A binder for this site on thioredoxin reductase from Hamiltosporidium has to satisfy two kinds of chemistry at once. Part of the surface is helical and largely nonpolar, and calls for side chains of matching shape. Beside it runs an acidic loop, whose carboxylates and backbone groups need hydrogen-bond partners if they are to give up their water. Everything described here, structures and binding effects alike, is computed, and nothing has been measured.

The target sequence is: MADTNDIIIIGNGPACFTAAIYAATANYKLIVIETHIIDSDTYNFNGCDKICGLENTETCSSYIEKIKEQTKNFSVKIKNGKIKSFGYKNYLYKIEIGDETIYGKSLIIDDKEIFDKYIFNKIDGRMIFKKGCDLDGKETDVSKSVFLCGSADADVEKEAIVLAASGCIAALECKEFLGLIK

The starting design, a 63-residue minibinder, is: SRVEAIRNEIRYVEETMRRYERNPNRSAQSERAYRILERFVDFLEEQLRIAEREERERRRRGQ

Predicted complex (target, then binder):
């Protein structure tokens, strides 16, 4: 497919949209897969209130929406929907959502459910596709091209600014990887 | 302005980092959060230097 992205960003939290903003400023082709409709029942993190210099952010969802709104300044493509299948072959990720197929060279993941369901065991810094998710039916080490942030990173505290910052760091690391495979 | 927005974000991140510093019994998760914020401040400071340079150039050109 001629429509291969450099970066696929999966999620719908502060990390996901922060990653999109910082990845977009690097001239990489990217797409965001927004996996849940933003609502208060999906998000449970602290520090959304009393942000100095900005309007009060009363809920987790309103904080996320503020960041998502900023993606419009960068012409970020966002697709909302449920992932039907997820695979990896020959250094490309293949994701089916709705009636579309999306390809990408790298992933930024801010969705614990997607991480847990499809993709990864972490062993000493390695991320291994679960058997049956690789299109060849093999467990494959994807650590070099998958970058976790936000809710997908169990070691990140659930505080608004930390979640958002983790997305920025994932984007920077992803861009470093993309620079190496030229 | 973009410069002021970045300055405000740095201030917010640094205040958050100070809260972590005051907790002597930080978990591994809290220590990782602190390191993420450190890297984020470093990144924002570089963005600030760039934004300040761009603002100076715009002022010299009258818009």
């Amino acid at each position: 497919m001629a429509d291969t992205n450099d970066i696929i960003i999966i999620g719908n939290g502060p990390a996901c949209f922060t990653a999109a903003i910082y990845a977009a400023t690097a001239n990489y082709k990217l797409i965001v897969i927004e996996t849940h409709i933003i609502d208060s029942d999906t998000y449970n993190f602290n520090g959304c209130d009393k942000i100095c210099g900005l309007e009060n952010t009363e809920t987790c969802s309103s904080y996320i929406e503020k960041i998502k709104e900023q993606t419009k300044n960068f012409s970020v493509k966002i697709k909302n929907g449920k992932i039907k299948s997820f695979g990896y072959k020959n250094y490309l990720y293949k994701i089916e959502i709705g009636d579309e197929t999306i390809y990408g060279k790298s992933l930024i993941i801010d969705d614990k459910e997607i991480f847990d369901k499809y993709i990864f065991n972490k062993i000493d810094g390695r991320m291994i596709f679960k058997k049956g998710c690789d299109l060849d039916g093999k467990e494959t080490d994807v650590s070099k091209s998958v970058f976790l942030c936000g809710s997908a990173d169990a070691d990140v505290e659930k505080e608004a600014i930390v979640l958002a910052a983790s997305g920025c760091i994932a984007a920077l690391e992803c861009k470093e990887f993309l620079g190496l495979i030229k | 302005s973009r410069v002021e927005a970045i300055r405000n974000e740095i201030r917010y991140v640094e205040e958050t980092m100070r809260r972590y510093e005051r907790n002597p019994n930080r978990s591994a998760q809290s220590e990782r959060a602190y390191r993420i914020l450190e890297r984020f401040v470093d990144f924002l400071e570089e963005q600030l230097r760039i934004a300040e340079r761009e603002e100076r150039e715009r002022r010299r050109r009258g818009q």

The binder presents two helices. The first lies across target Ile161, while the second runs from the acidic loop, Asp153 to Glu159, along the target helix bearing Ala165, Cys168 and Ile169. Each mutant is made from the best design so far, the incumbent, and compared with it. Substituted residues are always the binder's, and the residues they touch are the target's.

We begin with Ile36→Ala in the second helix, where the isoleucine rests against target Ala165 and Ser166. After this substitution, the binder shows a large predicted loss in affinity. No reliable bound arrangement emerges, so we cannot inspect new contacts, but a lone methyl group probably leaves too much space unfilled.

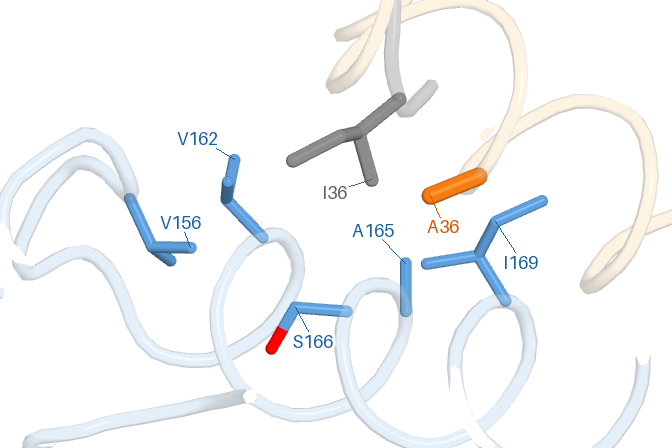
Ile36→Ala near target Ala165 and Ser166, with the old side chain in gray, the new one in orange and target residues in blue. The close-ups each come from a single predicted structure, whose polar contacts are dashed; the discussion ignores those that don't recur across predictions.

Ile36→Val trims just one carbon from the same contact with Ala165 and Ser166. With valine, the binder is predicted to hold the target less firmly. Its placement is again uncertain. The penalty is milder than for alanine, which suggests that side-chain reach matters here.

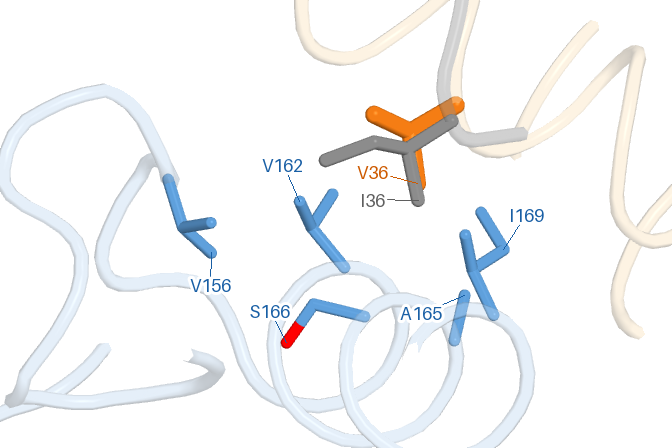
Ile36→Val beside target Val162, Ala165 and Ser166.

Ile36→Met puts a longer, unbranched chain in place of the isoleucine that meets Ala165 and Ser166. In this variant, predicted recognition of the target is better, and it becomes the incumbent. Methionine gives up Ala165, keeps Ser166 and reaches Val156 and Ile169. Its flexibility probably lets it span nonpolar groups that isoleucine misses. Nearby, binder Arg32 switches its salt bridge from target Asp153 to Asp155.

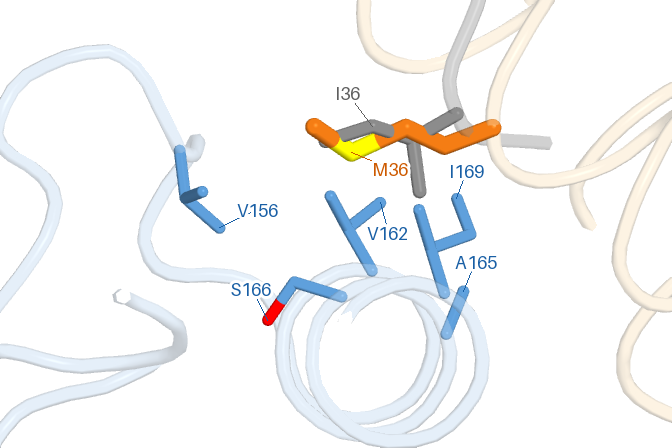
Ile36→Met among target Val156, Ser166 and Ile169.

Tyr12→Phe removes a hydroxyl from the first helix. The tyrosine hydrogen-bonds to the backbone of target Gly47 and touches Ile51, Tyr63 and Ile161. After the substitution, computed affinity falls sharply. Phenylalanine retains only Ile161, so the hydrogen bond may have been holding the ring against its other neighbours.

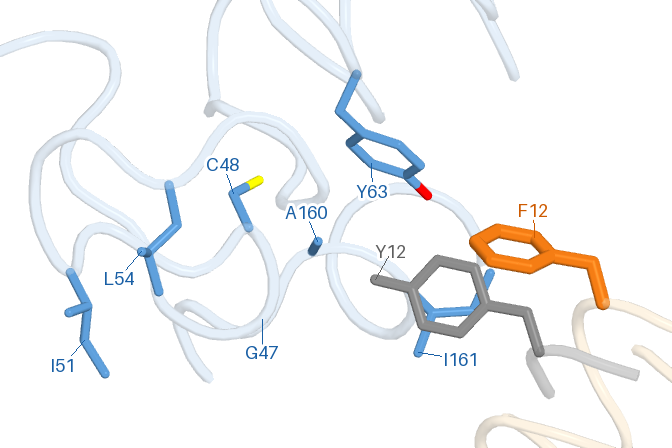
Tyr12→Phe with target Gly47, Ile51, Tyr63 and Ile161.

Leu44→Phe enlarges a second-helix residue that leans on target Tyr22. With phenylalanine, the modelled binder holds the target far less firmly. The ring finds no lasting contact, the binder shifts, and binder Tyr12 and Tyr20 lose hydrogen bonds to target Gly47 and Glu159. Bulk that fits poorly at one spot can apparently disturb distant contacts.

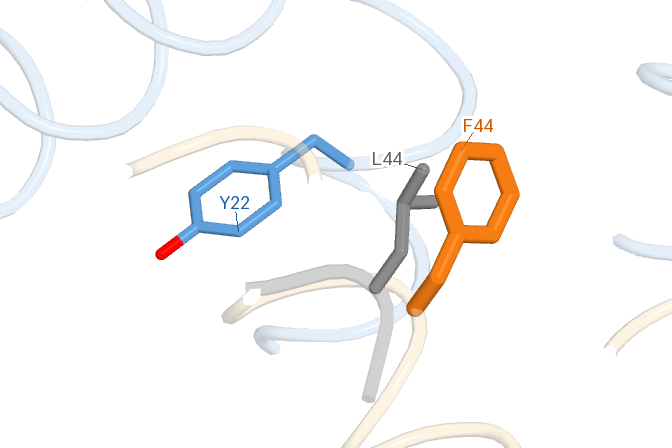
Leu44→Phe next to target Tyr22.

Gln29→Lys sits at the acidic loop, where the incumbent's glutamine touches only Glu157. In the lysine variant, recognition is predicted to improve, and the substitution is carried forward. Lys29 lies along Asp155, Val156 and Glu157 and hydrogen-bonds to the backbone of Ala154, while binder Arg32 returns to target Asp153. The lysine forms no salt bridge itself, but a long, positively charged chain plausibly suits this negative surface.

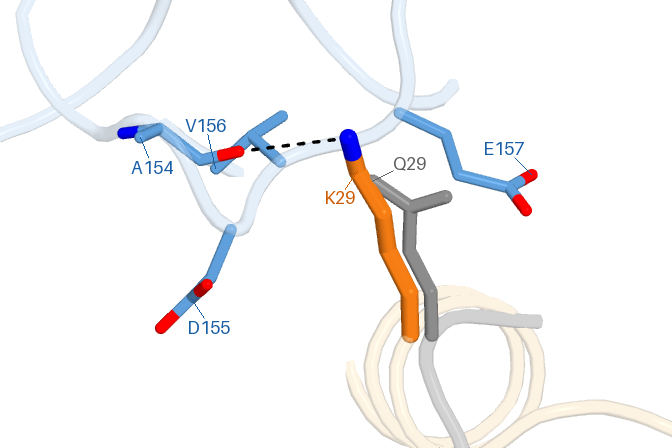
Gln29→Lys along target Ala154, Asp155, Val156 and Glu157.

Met36→Val shortens the side chain that now spans Val156, Ser166 and Ile169. After this change, the binder suffers a large predicted loss in affinity. Valine touches just Ala165 and Ser166, as the original isoleucine did. This supports the inference that position 36 earns its advantage by reaching Val156 and Ile169.

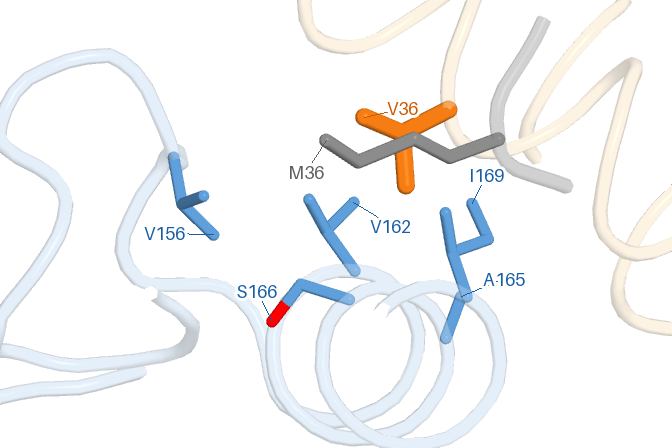
Met36→Val among target Val156, Ala165, Ser166 and Ile169.

Lys29→Tyr exchanges the chain that follows the loop from Ala154 to Glu157 for an aromatic ring. With tyrosine, the binder is expected to hold the target much less firmly, and it has no dependable docked position. Losing both positive charge and flexibility is a likely cause, though this mutant cannot separate the two.

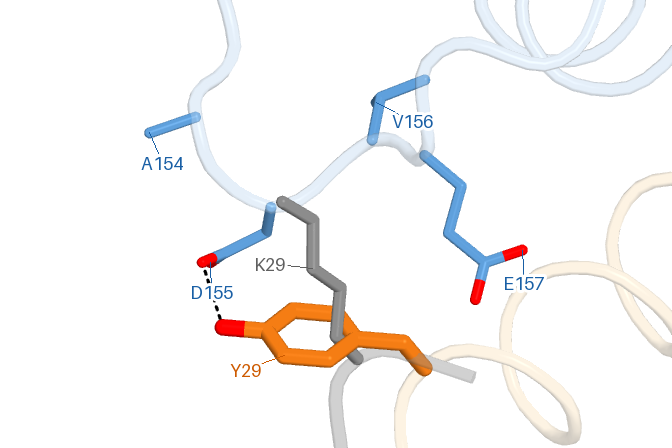
Lys29→Tyr by target Ala154, Asp155, Val156 and Glu157.

Phe40→Leu alters a second-helix residue nestled among target Thr18, Tyr22, Ile161, Ala165 and Cys168. In the leucine variant, predicted recognition is far poorer, and the complex is too uncertain for its contacts to be read. Leucine is also hydrophobic, so the site probably needs the size and flat shape of the ring.

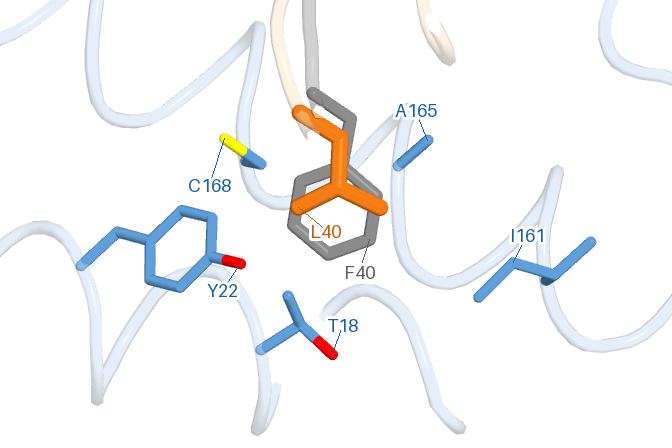
Phe40→Leu amid target Thr18, Tyr22, Ile161, Ala165 and Cys168.

Thr16→Tyr places a large residue where a small one in the first helix touches Ile161. After the substitution, modelled affinity drops steeply. Tyrosine keeps Ile161 and adds a hydrogen bond to Glu159, but binder Arg19 loses its salt bridge to that same glutamate, and binder Phe40 leaves target Thr18. The new bond may cost more than it brings.

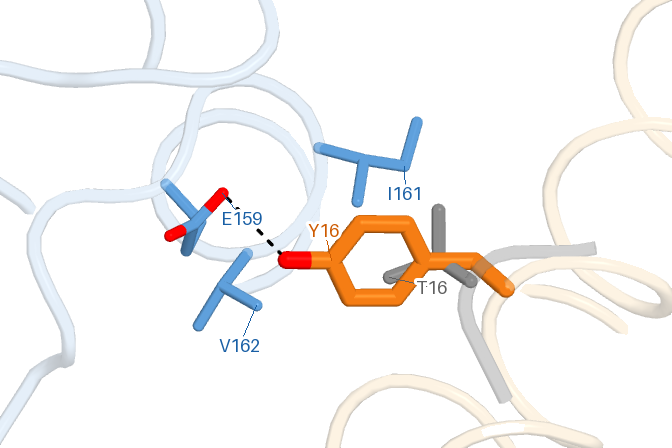
Thr16→Tyr near target Glu159 and Ile161.

Tyr20→Trp replaces a first-helix residue that lies against Glu157 and hydrogen-bonds to it. With tryptophan, the predicted hold on the target is far weaker. The indole only grazes Glu159, and the binder moves, costing its Arg19 the salt bridge and its Lys29 the backbone hydrogen bond. The larger ring presumably cannot place a donor where the tyrosine hydroxyl sat.

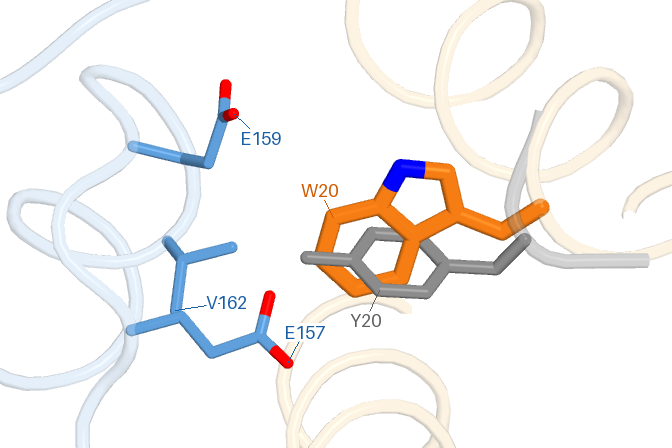
Tyr20→Trp beside target Glu157, Glu159 and Val162.

Tyr12→Asp swaps the ring that touches Ile51 and Ile161, and its hydrogen bond to the Gly47 backbone, for a short acidic group. In this variant, predicted recognition is essentially intact, and the incumbent stays. Aspartate touches Ile51 and Cys52 and hydrogen-bonds to the Cys52 backbone. Set beside the phenylalanine result, this suggests that a polar attachment matters more here than an aromatic ring.

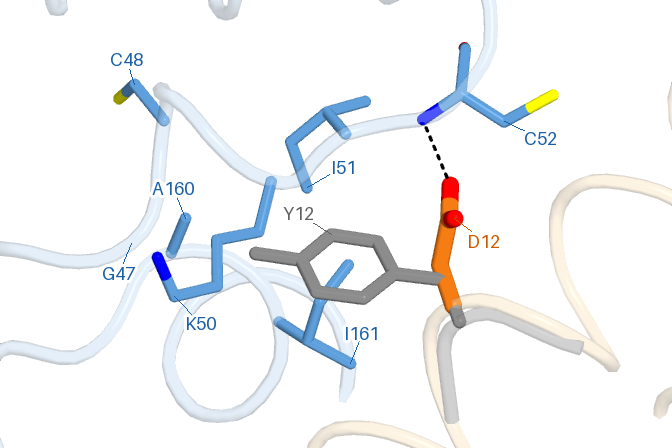
Tyr12→Asp with target Gly47, Ile51, Cys52 and Ile161.

Phe40→Ala strips away the ring that contacts Thr18, Tyr22, Ile161, Ala165 and Cys168. After this substitution, the binder shows a large computed loss in affinity. Alanine touches only Ile169, and binder Leu37 loses target Ile161. The hollow that the ring occupied is presumably left unfilled.

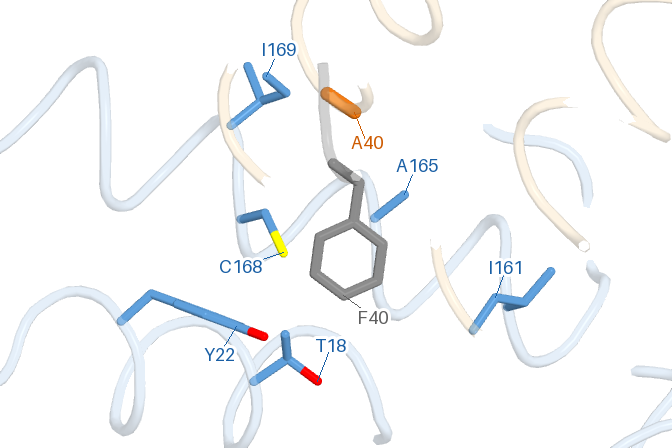
Phe40→Ala with target Thr18, Tyr22, Cys168 and Ile169.

Arg2→Gln lies at the start of the first helix, where arginine rests on target Phe74. With glutamine, the binder is predicted to hold the target less firmly. The new side chain merely brushes Asn73, and binder Leu44 loses target Tyr22. Arginine's long chain may have provided cover for Phe74 that glutamine does not.

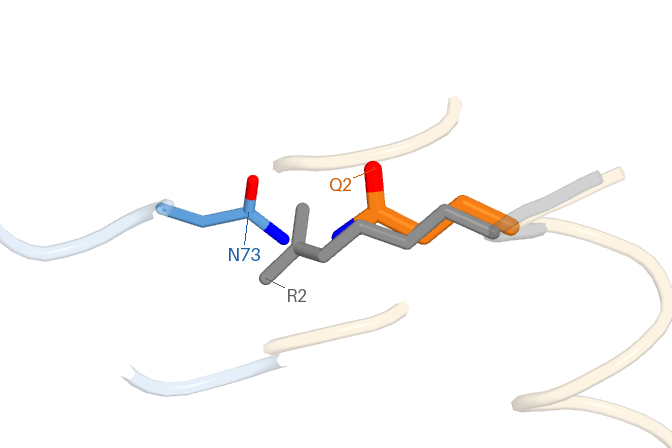
Arg2→Gln near target Asn73, with the old binder laid onto the new pose.

Arg2→Phe offers an aromatic ring in place of the same arginine contact with Phe74. In this variant, modelled recognition is better, and we have a new incumbent. Phe2 touches Ile21 and Thr25 as well as Phe74, so burial of nonpolar surface is a likely explanation. Other first-helix contacts also rearrange: binder Ala5 meets target Gln70 and binder Arg11 pairs with target Glu55, while binder Thr16 loses target Ile161.

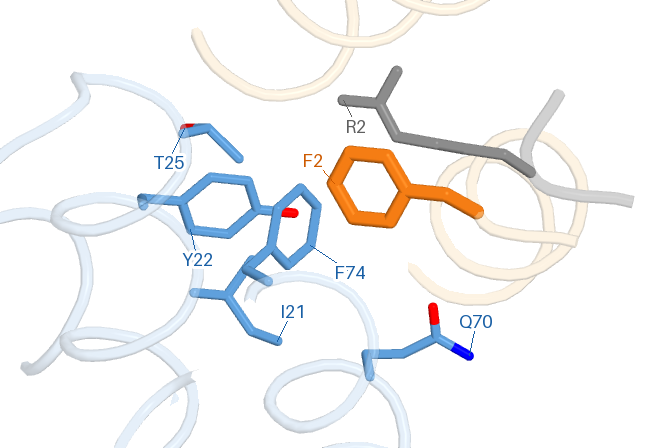
Arg2→Phe among target Ile21, Thr25 and Phe74.

Phe40→Ile puts a β-branched side chain where the ring now contacts Thr18, Ala164, Ala165 and Cys168. After the substitution, predicted affinity is much lower, and no trustworthy binding geometry is found. Like leucine and alanine, isoleucine probably cannot fill the space as phenylalanine does.

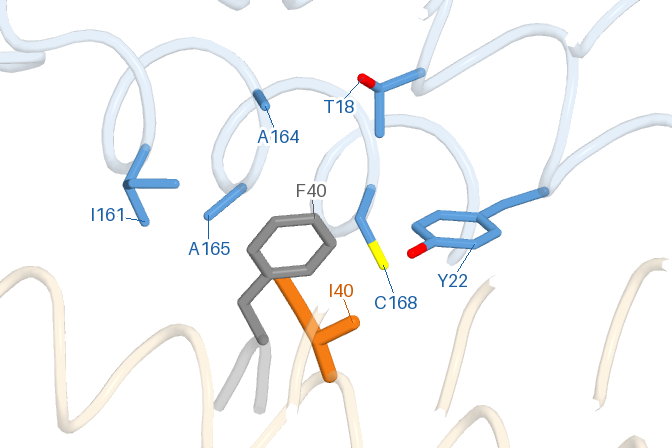
Phe40→Ile amid target Thr18, Ala164, Ala165 and Cys168.

The next mutant combines Tyr12→Thr, Phe43→His and Arg49→Pro. In the incumbent, Tyr12 now hydrogen-bonds to target Glu58 and touches Leu54, Glu55, Tyr63 and Ile161. Phe43 lies against Tyr22, Cys168 and Leu172, and Arg49 has no lasting partner on the target. With all three substitutions, the binder is predicted to hold the target more firmly, and all are carried forward.

Thr12 touches Ile51, Cys52 and Ile161 and, like aspartate earlier, hydrogen-bonds to the Cys52 backbone. His43 keeps the phenylalanine's neighbours, and Pro49 stays clear of the target. Binder Asn8 and Arg11 also meet target Cys52, although Arg11 loses its salt bridge, and binder Glu9 moves its hydrogen bond from target Tyr63 to Tyr22. A closer fit around Cys52 may help, but no single substitution can be credited.

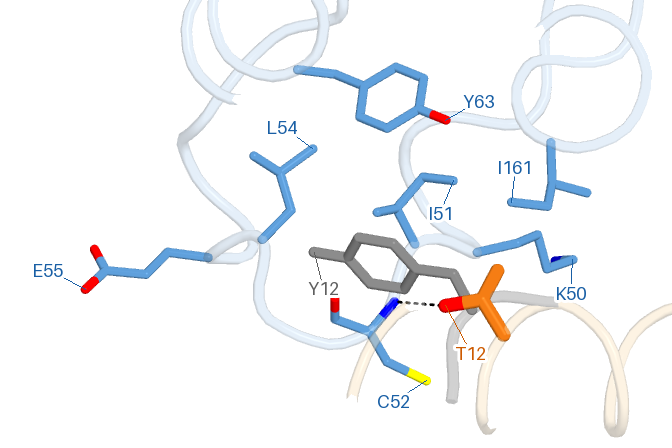
Tyr12→Thr with target Ile51, Cys52, Glu55, Tyr63 and Ile161.

Arg32→Tyr changes a second-helix residue that forms a salt bridge with Asp153 and lies along Asp155, hydrogen-bonding to its backbone. In the tyrosine variant, predicted recognition is about the same, so arginine stays. Tyrosine hydrogen-bonds to Asp153 and still touches Asp155, while binder Thr12 loses some contact with target Cys52. A neutral donor can apparently stand in for the charge here.

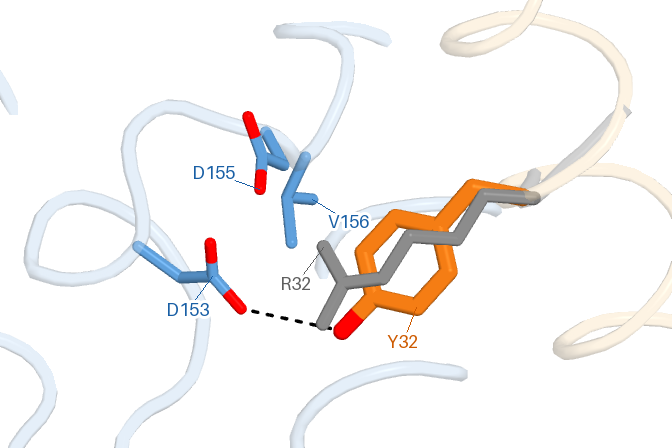
Arg32→Tyr beside target Asp153, Asp155 and Val156.

The best design overall therefore carries Arg2→Phe, Tyr12→Thr, Gln29→Lys, Met36 in place of Ile36, Phe43→His and Arg49→Pro. It is predicted to bind far better than the starting design, and its interface is modelled with confidence.

Its sequence is: SFVEAIRNEIRTVEETMRRYERNPNRSAKSERAYRMLERFVDHLEEQLPIAEREERERRRRGQ

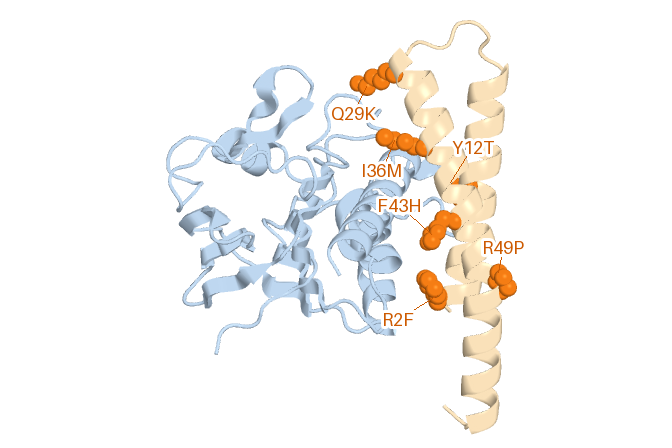
The whole final complex, with the target in pale blue, the binder in pale orange and the side chains that differ from the start as orange spheres.

On the nonpolar part of this target, the predictions favor shape and reach. Binder position 40 wants phenylalanine against target Thr18, Tyr22, Ala164, Ala165 and Cys168, and every aliphatic replacement tried fares much worse. Position 36 wants a long, flexible chain such as methionine that reaches target Val156 and Ile169, and position 2 benefits from a ring against target Ile21 and Phe74.

At the acidic loop, the predictions favor well-placed donors and positive charge: binder Lys29 along the loop, Tyr20 at target Glu157, and Arg19 left free to pair with target Glu159. Position 32 accepts arginine or tyrosine facing target Asp153. Position 12 appears to need a side chain that can hydrogen-bond, and a small one can do so at the target's Cys52 backbone.

The changes to avoid, on these predictions, are shrinking positions 36 or 40, leaving position 12 without a polar group, shortening position 2 to glutamine, and introducing bulkier aromatic side chains at positions 16, 20, 29 or 44.